Mutating a nanobody against the UPF0201 protein HYG87_01205

The target is HYG87_01205, a UPF0201 family protein from Methanobacterium.

Target sequence: MQCSLKVYTRVNPTEDPEKVKKAITNIFKPGEMEIGSSNITLHAGIDSLLKLKEDLEQRKIRSCARSVMKVQGNKISFMLSKQAALVDVVNLLESDSPLGELEVEITTSDVEGLLNWLAPDIEDDY

Starting nanobody: QVQLQESGGGTVQPGGSLKLSCSAAPERNSSIFSMGWFRQAPGQEREFVAGILWDDGDAYYADSVKGRFTISRDNAMNAVYLQMNSVKAEDTAVYYCAAVLTIYRGGGSYRYFYWGQGTQVTVSS

This is the structural model for those sequences.
């Protein structure tokens, strides 16, 4: 199974860029980072989703994650709290935040296969 | 296994204050990376409230509590505190202490997440 992962976030003037990088790398490892003047973007593959998969399982939020993740065509989109990620915690968000969040986009030819791998619906799994 | 001991829950009037406490007993081959608080209201998922990094004390908050709640730590006691001010009805929930520990095993280090047992906070007239 192959995918392209993109994680985008703003670096607000009051934020430390190194800490914003940590918010991303706490959740998504490893990957290539683009450091812009006011934003950071991570580009990665499926291996960078392994930690997120484990975190969703440990917190028992896979069903909630499934309902929050949005599918359009071959893309899966969702947001994570940047504040929670700074303390190495996955917290899925339903709405935007004034400080900006981690905007996650996964592109894959097998959307359902990836969703079932990343955040299986417990009721469907056995 | 790591034990988290929570205290301080109870009933408080709207606009009032309450302080939650949690202590950790990490094992010899581990250290605290961060500690914090989640909450869960009936029929809802657990949500992040606040967290604090152990090395520098930097604190992070959910938007819904920012400016009203303060998280702090005591390194000597391995304890984290949540000062809840200006409480609202929507703050009614079971509050869970949480810890992220770095575990040193086999020449590597790994981060693991641990839950406390929860303590009830009820905001009512």
């Amino acid at each position: 199974m192959q995918c392209s992962l993109k994680v985008y976030t703003r670096v607000n003037p009051t934020e430390d860029p190194e800490k914003v990088k940590k918010a991303i790398t706490n959740i998504f490892k490893p990957g290539e980072m683009e450091i812009g003047s006011s934003n950071i973007t991570l580009h990665a593959g499926i291996d960078s989703l392994l930690k997120l998969k484990e975190d969703l399982e440990q917190r028992k939020i896979r069903s909630c994650a499934r309902s929050v993740m949005k599918v359009q065509g071959n893309k899966i989109s969702f947001m994570l709290s940047k504040q929670a990620a700074l303390v190495d915690v996955v917290n899925l968000l339903e709405s935007d935040s004034p400080l900006g969040e981690l905007e996650v986009e996964i592109t894959t030819s097998d959307v359902e296969g990836l969703l079932n791998w990343l955040a299986p619906d417990i009721e469907d799994d056995y | 296994q790591v034990q988290l001991q929570e205290s301080g829950g109870g009933t408080v009037q709207p606009g009032g204050s309450l302080k939650l406490s949690c202590s950790a007993a990490p094992e010899r081959n581990s250290s605290i990376f961060s500690m914090g608080w989640f909450r869960q209201a009936p029929g809802q998922e657990r949500e992040f409230v606040a967290g604090i990094l152990w090395d520098d004390g930097d604190a992070y908050y959910a938007d819904s509590v920012k400016g009203r709640f303060t998280i702090s730590r005591d390194n000597a006691m391995n304890a984290v505190y949540l000062q809840m001010n200006s409480v609202k009805a929507e703050d009614t929930a079971v509050y869970y202490c949480a810890a992220v520990l770095t575990i040193y095993r086999g020449g590597g280090s790994y981060r693991y997440f641990y839950w406390g047992q929860g303590t009830q906070v009820t905001v009512s007239s």

The site centers on target residues Q83 to N91, where a helix runs into a loop and presents L86, V87, D88 and V89. Nearby helices add polar side chains, including K19, N26 and R59. Numbering is sequential along each chain, without an antibody numbering scheme. All structures and binding outcomes here are computed, not measured. Each mutant is built from, and compared with, the best design so far, called the incumbent.

1. Y to R at position 110, in CDR3. The predicted affinity improves. The tyrosine has no steady contact with the target, whereas the arginine forms a salt bridge with target E54. A long, positive side chain appears to put an idle position to use. This mutant becomes the incumbent.

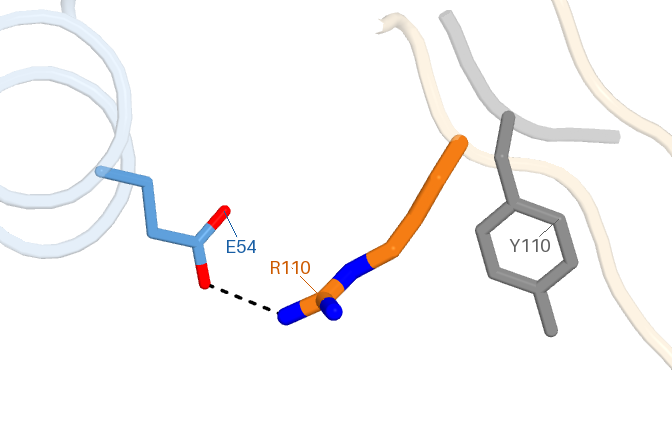
Y to R at position 110 beside target E54, with the old side chain gray, the new one orange and target residues blue. Only one of the repeated predictions is pictured each time, with dashes for its possible hydrogen bonds; some don't hold up in repeat predictions, and the text doesn't count them.

2. S to T at position 34, Y to W at 60 and R to Q at 111. Together these are likely very detrimental to binding, and no reliable complex emerges. In the incumbent, binder S34 hydrogen bonds to the backbone of target V87, binder Y60 lies against target Q83, L86 and V87, and binder R111 engages target N26 and D88. Added bulk or lost charge could be responsible, but the mutations cannot be separated.

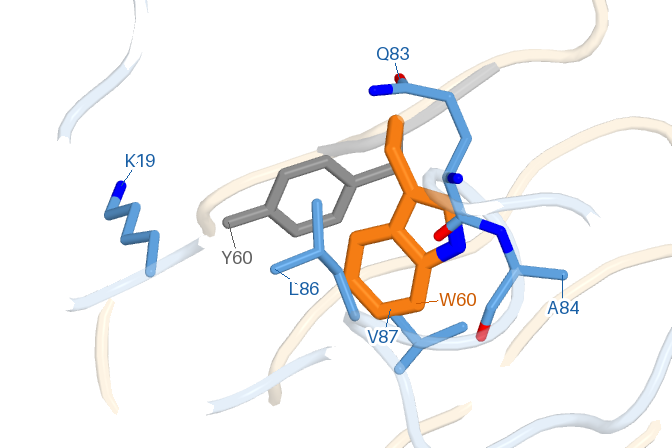
Y to W at position 60, overlaid on the incumbent's pose, with target K19, Q83, L86 and V87.

3. F to Y at position 33, Y to K at 112 and F to Y at 113. This variant is predicted to bind about as well as the incumbent. Binder Y33 adds a hydrogen bond to target K22, and binder Y113 adds hydrogen bonds to the target backbone at D88 and V90. Position 112 only grazes target Q58 with either residue. The new bonds bring no net benefit, so the incumbent stays.

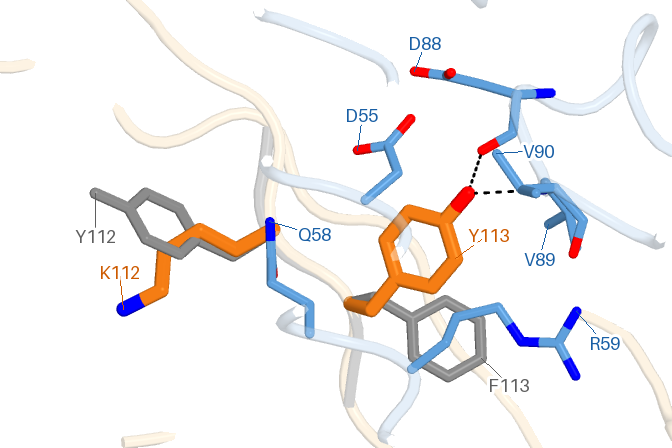
F to Y at position 113 and Y to K at 112, with target D55, Q58, R59, D88 and V90.

4. F to Y at position 33, G to V at 51 and Y to F at 112. The variant loses much of its predicted affinity and has no dependable pose. Binder G51, in CDR2, makes only slight contact with target V87, but valine may need room that glycine does not. That explanation is tentative, since it is never tested alone.

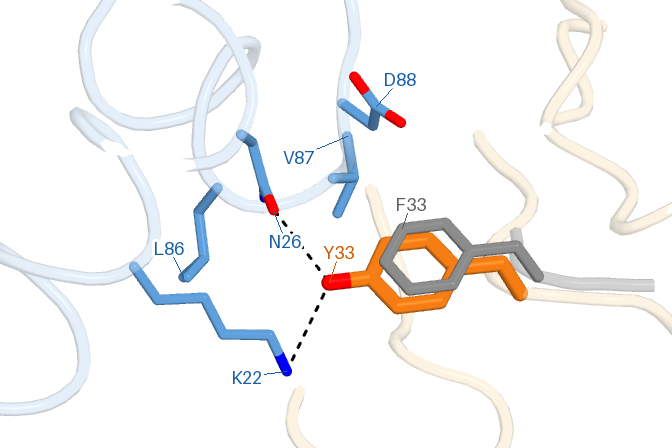
F to Y at position 33, with target K22, N26, V87 and D88.

5. F to Y at position 33, S to L at 34 and I to W at 52. The computed effect on binding is strongly negative, with no credible placement on the target. Leucine removes the hydroxyl of binder S34, which sits against the V87 backbone of the target, and tryptophan enlarges a position that scarcely reaches V87. Either could disturb the fit.

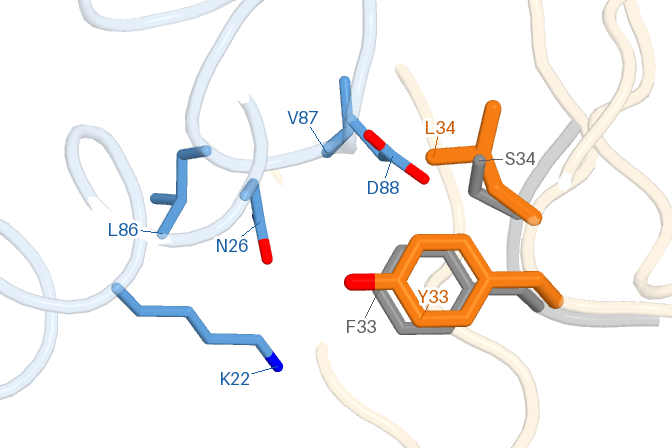
F to Y at position 33 and S to L at 34, with target K22, L86, V87 and D88.

6. F to L at position 33, in CDR1. Predicted affinity is severely compromised. Phenylalanine rests on target V87 and D88, while leucine keeps only D88. Binder S34 also stops packing against V87, and binder R111, though now pressed against D88, comes near the like charge of target K51. Hydrophobicity alone seems insufficient here without the reach of a ring.

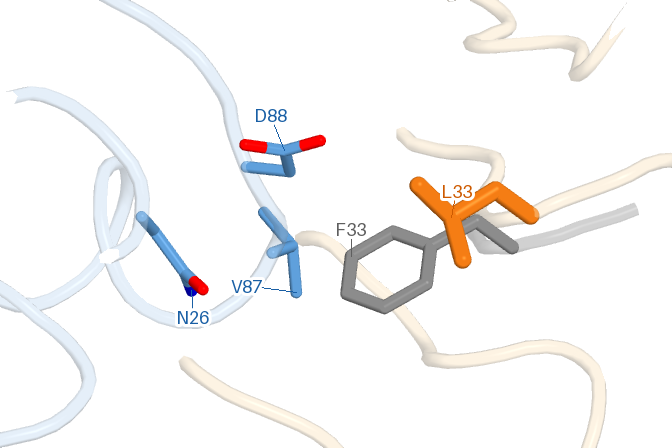
F to L at position 33, with target N26, V87 and D88.

7. L to V at position 53, D to G at 58 and R to Y at 111. The combination is likely very harmful to binding, and its pose is uncertain. It shortens a side chain that covers target V87 and removes the charges that pair with target K19 and D88. Any of these losses could matter.

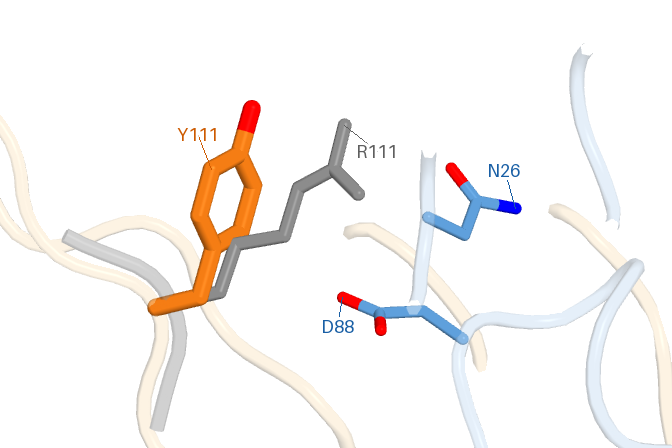
R to Y at position 111, overlaid on the incumbent's pose, with target N26 and D88.

8. V to F at position 100, in CDR3. This variant is a far weaker predicted binder than the incumbent and finds no convincing pose. Valine lightly brushes target V87, D88 and V89. A rigid, nonpolar ring may fit poorly beside the charged D88, so light contact need not mean room for an aromatic group.

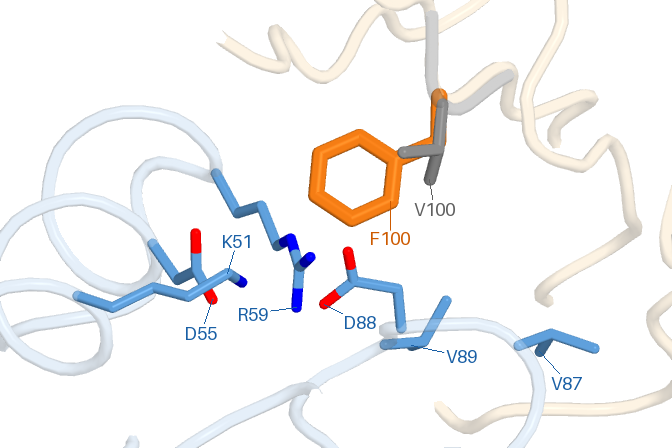
V to F at position 100, with target K51, D55, V87, D88 and V89.

9. F to Y at position 33, alone. The variant gains predicted affinity. The ring still lies on target V87 and D88, the added hydroxyl hydrogen bonds to target K22, and binder V100 settles against D88. Tyrosine seems to suit this border between nonpolar and polar surface. Its benefit was evidently masked in mutants 3, 4 and 5, and this mutant becomes the incumbent.

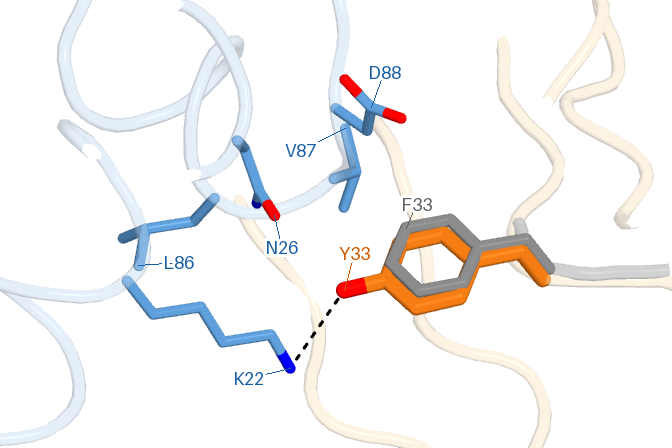
F to Y at position 33, with target K22, N26, L86, V87 and D88.

10. F to Y at position 113, in CDR3. The modelled effect on binding is negative. Tyrosine gains contact with target D55 and hydrogen bonds to the target backbone at D88 and V90. However, it gives up packing on target V89, and binder V100 loses its hold on D88. In this setting, the new bonds apparently do not repay the lost packing.

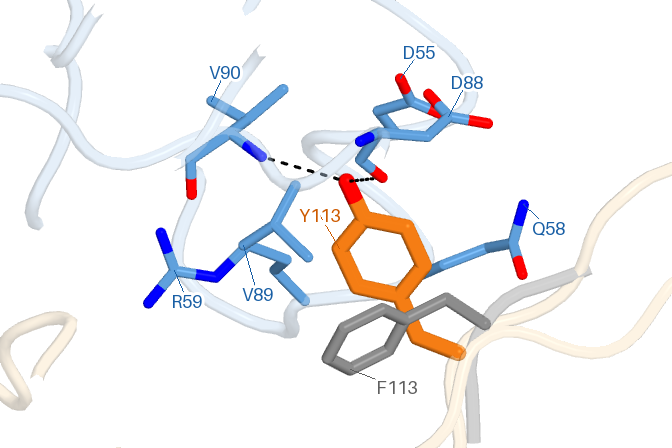
F to Y at position 113, with target D55, R59, D88, V89 and V90.

11. R to H at position 111, in CDR3. Predicted affinity is reduced. Arginine offers a salt bridge to target D88 and a hydrogen bond to target N26, while histidine manages only a hydrogen bond to D88. Being shorter and mostly uncharged, it is probably a poorer partner for the carboxylate.

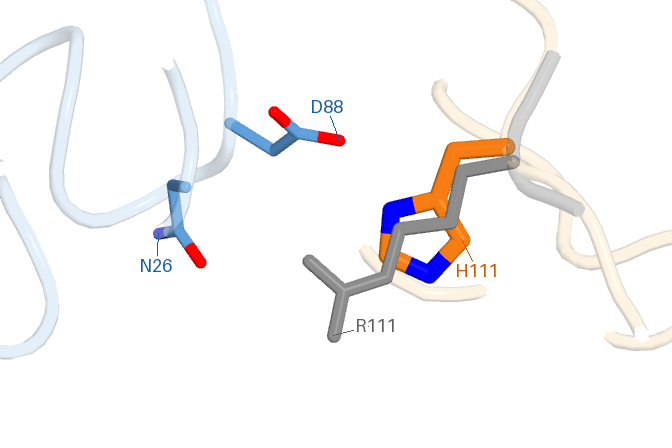
R to H at position 111, with target N26 and D88.

12. L to K at position 53, in CDR2. This is likely to be highly detrimental to binding. Lysine still touches target V87, but binder Y33 loses its hydrogen bond to target K22. A positive charge may be unwelcome on a nonpolar patch with a target lysine nearby, though the contacts explain the size of the drop only partly.

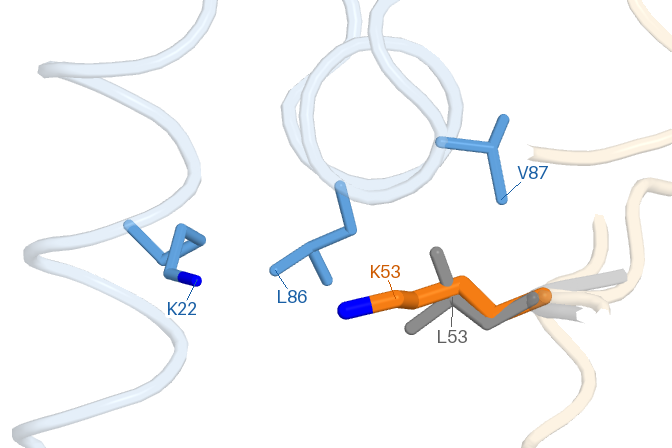
L to K at position 53, with target K22, L86 and V87.

13. V to P at position 100. The variant is expected to bind much more weakly than the incumbent, and no trustworthy complex forms. Valine packs against target D88. Proline restricts the backbone and lacks an amide hydrogen, so it may distort the base of CDR3.

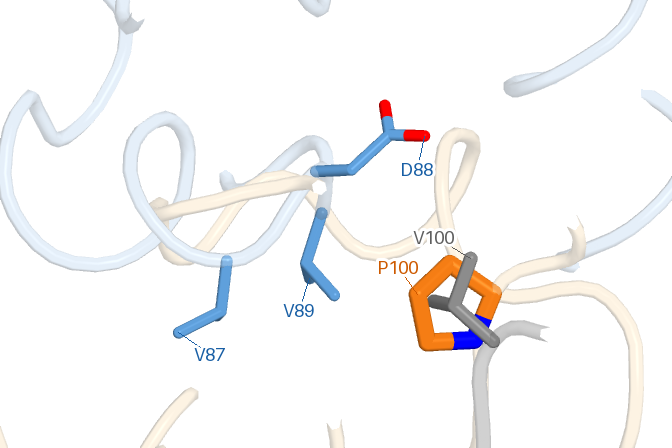
V to P at position 100, overlaid on the incumbent's pose, with target V87, D88 and V89.

14. L to A at position 53, Y to W at 60 and R to Q at 111. Predicted affinity falls sharply, and the pose is unresolved. The mutations alter side chains covering target V87 and remove a charge facing target D88. The last two also appear in mutant 2, which casts suspicion on that pair without isolating either.

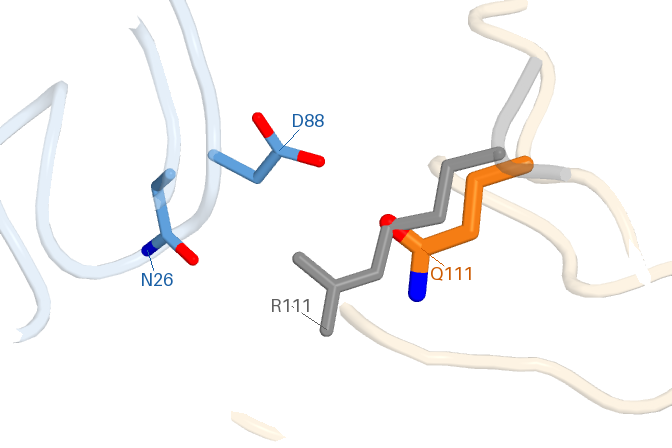
R to Q at position 111, overlaid on the incumbent's pose, with target N26 and D88.

15. V to R at position 100, Y to K at 112 and F to Y at 113. The computed effect on binding is positive. Binder R100 forms salt bridges with target D55 and D88 and hydrogen bonds to the D88 backbone, despite the nearby positive charge of target K51. Binder Y113 packs on target V89 and bonds to the V90 backbone, while binder K112 still only skims target Q58. Target N26 now bonds to binder Y33 instead of R111. This design differs from mutant 3 only by R100, so the arginine probably drives the gain. It becomes the incumbent.

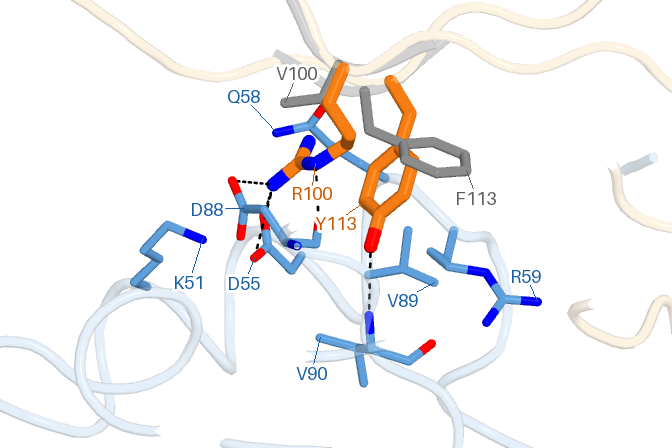
F to Y at position 113 and V to R at 100, with target K51, D55, D88, V89 and V90.

16. R to F at position 100. Predicted affinity is heavily compromised. Phenylalanine packs on target D88 and V89 but cannot replace the salt bridges, and binder D63 loses contact with target S97 and P98. Together with mutant 8, this suggests that the acidic patch rewards positive charge more than bulk.

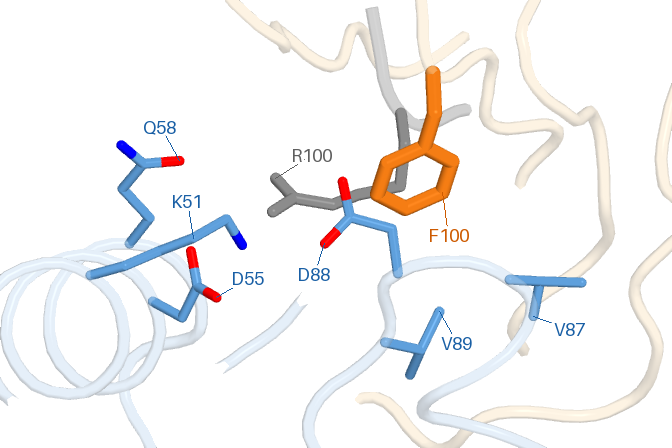
R to F at position 100, with target K51, D55, D88 and V89.

The best design overall is mutant 15, which carries Y33, R100, R110, K112 and Y113. It is predicted to bind far better than the starting nanobody, with a confidently modelled interface.

Final nanobody: QVQLQESGGGTVQPGGSLKLSCSAAPERNSSIYSMGWFRQAPGQEREFVAGILWDDGDAYYADSVKGRFTISRDNAMNAVYLQMNSVKAEDTAVYYCAARLTIYRGGGSRRKYYWGQGTQVTVSS

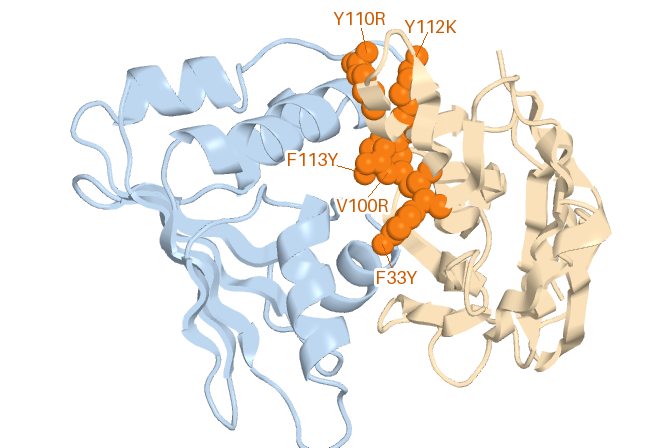
The whole final complex, with the target pale blue, the binder pale orange and side chains that differ from the start as orange spheres.

The predictions favor a close nonpolar fit around target V87 and V89, bordered by matching charges. Binder position 33 does best with tyrosine, which covers target V87 and reaches K22, and position 53 prefers leucine to lysine. Binder S34, Y60, F38 and F48 complete this packing, and binder D58 pairs with target K19, though none is tested alone.

In CDR3, the predictions favor arginine at 100 for target D55 and D88, at 110 for target E54 and at 111 for D88. Binder position 113 holds a ring against target R59 and V89, but tyrosine there is unfavorable as a lone mutation, and K112 has no demonstrated benefit. They disfavor leucine at binder position 33, phenylalanine or proline at 100 and histidine at 111. Combinations that enlarge binder residues around target V87 also fare badly.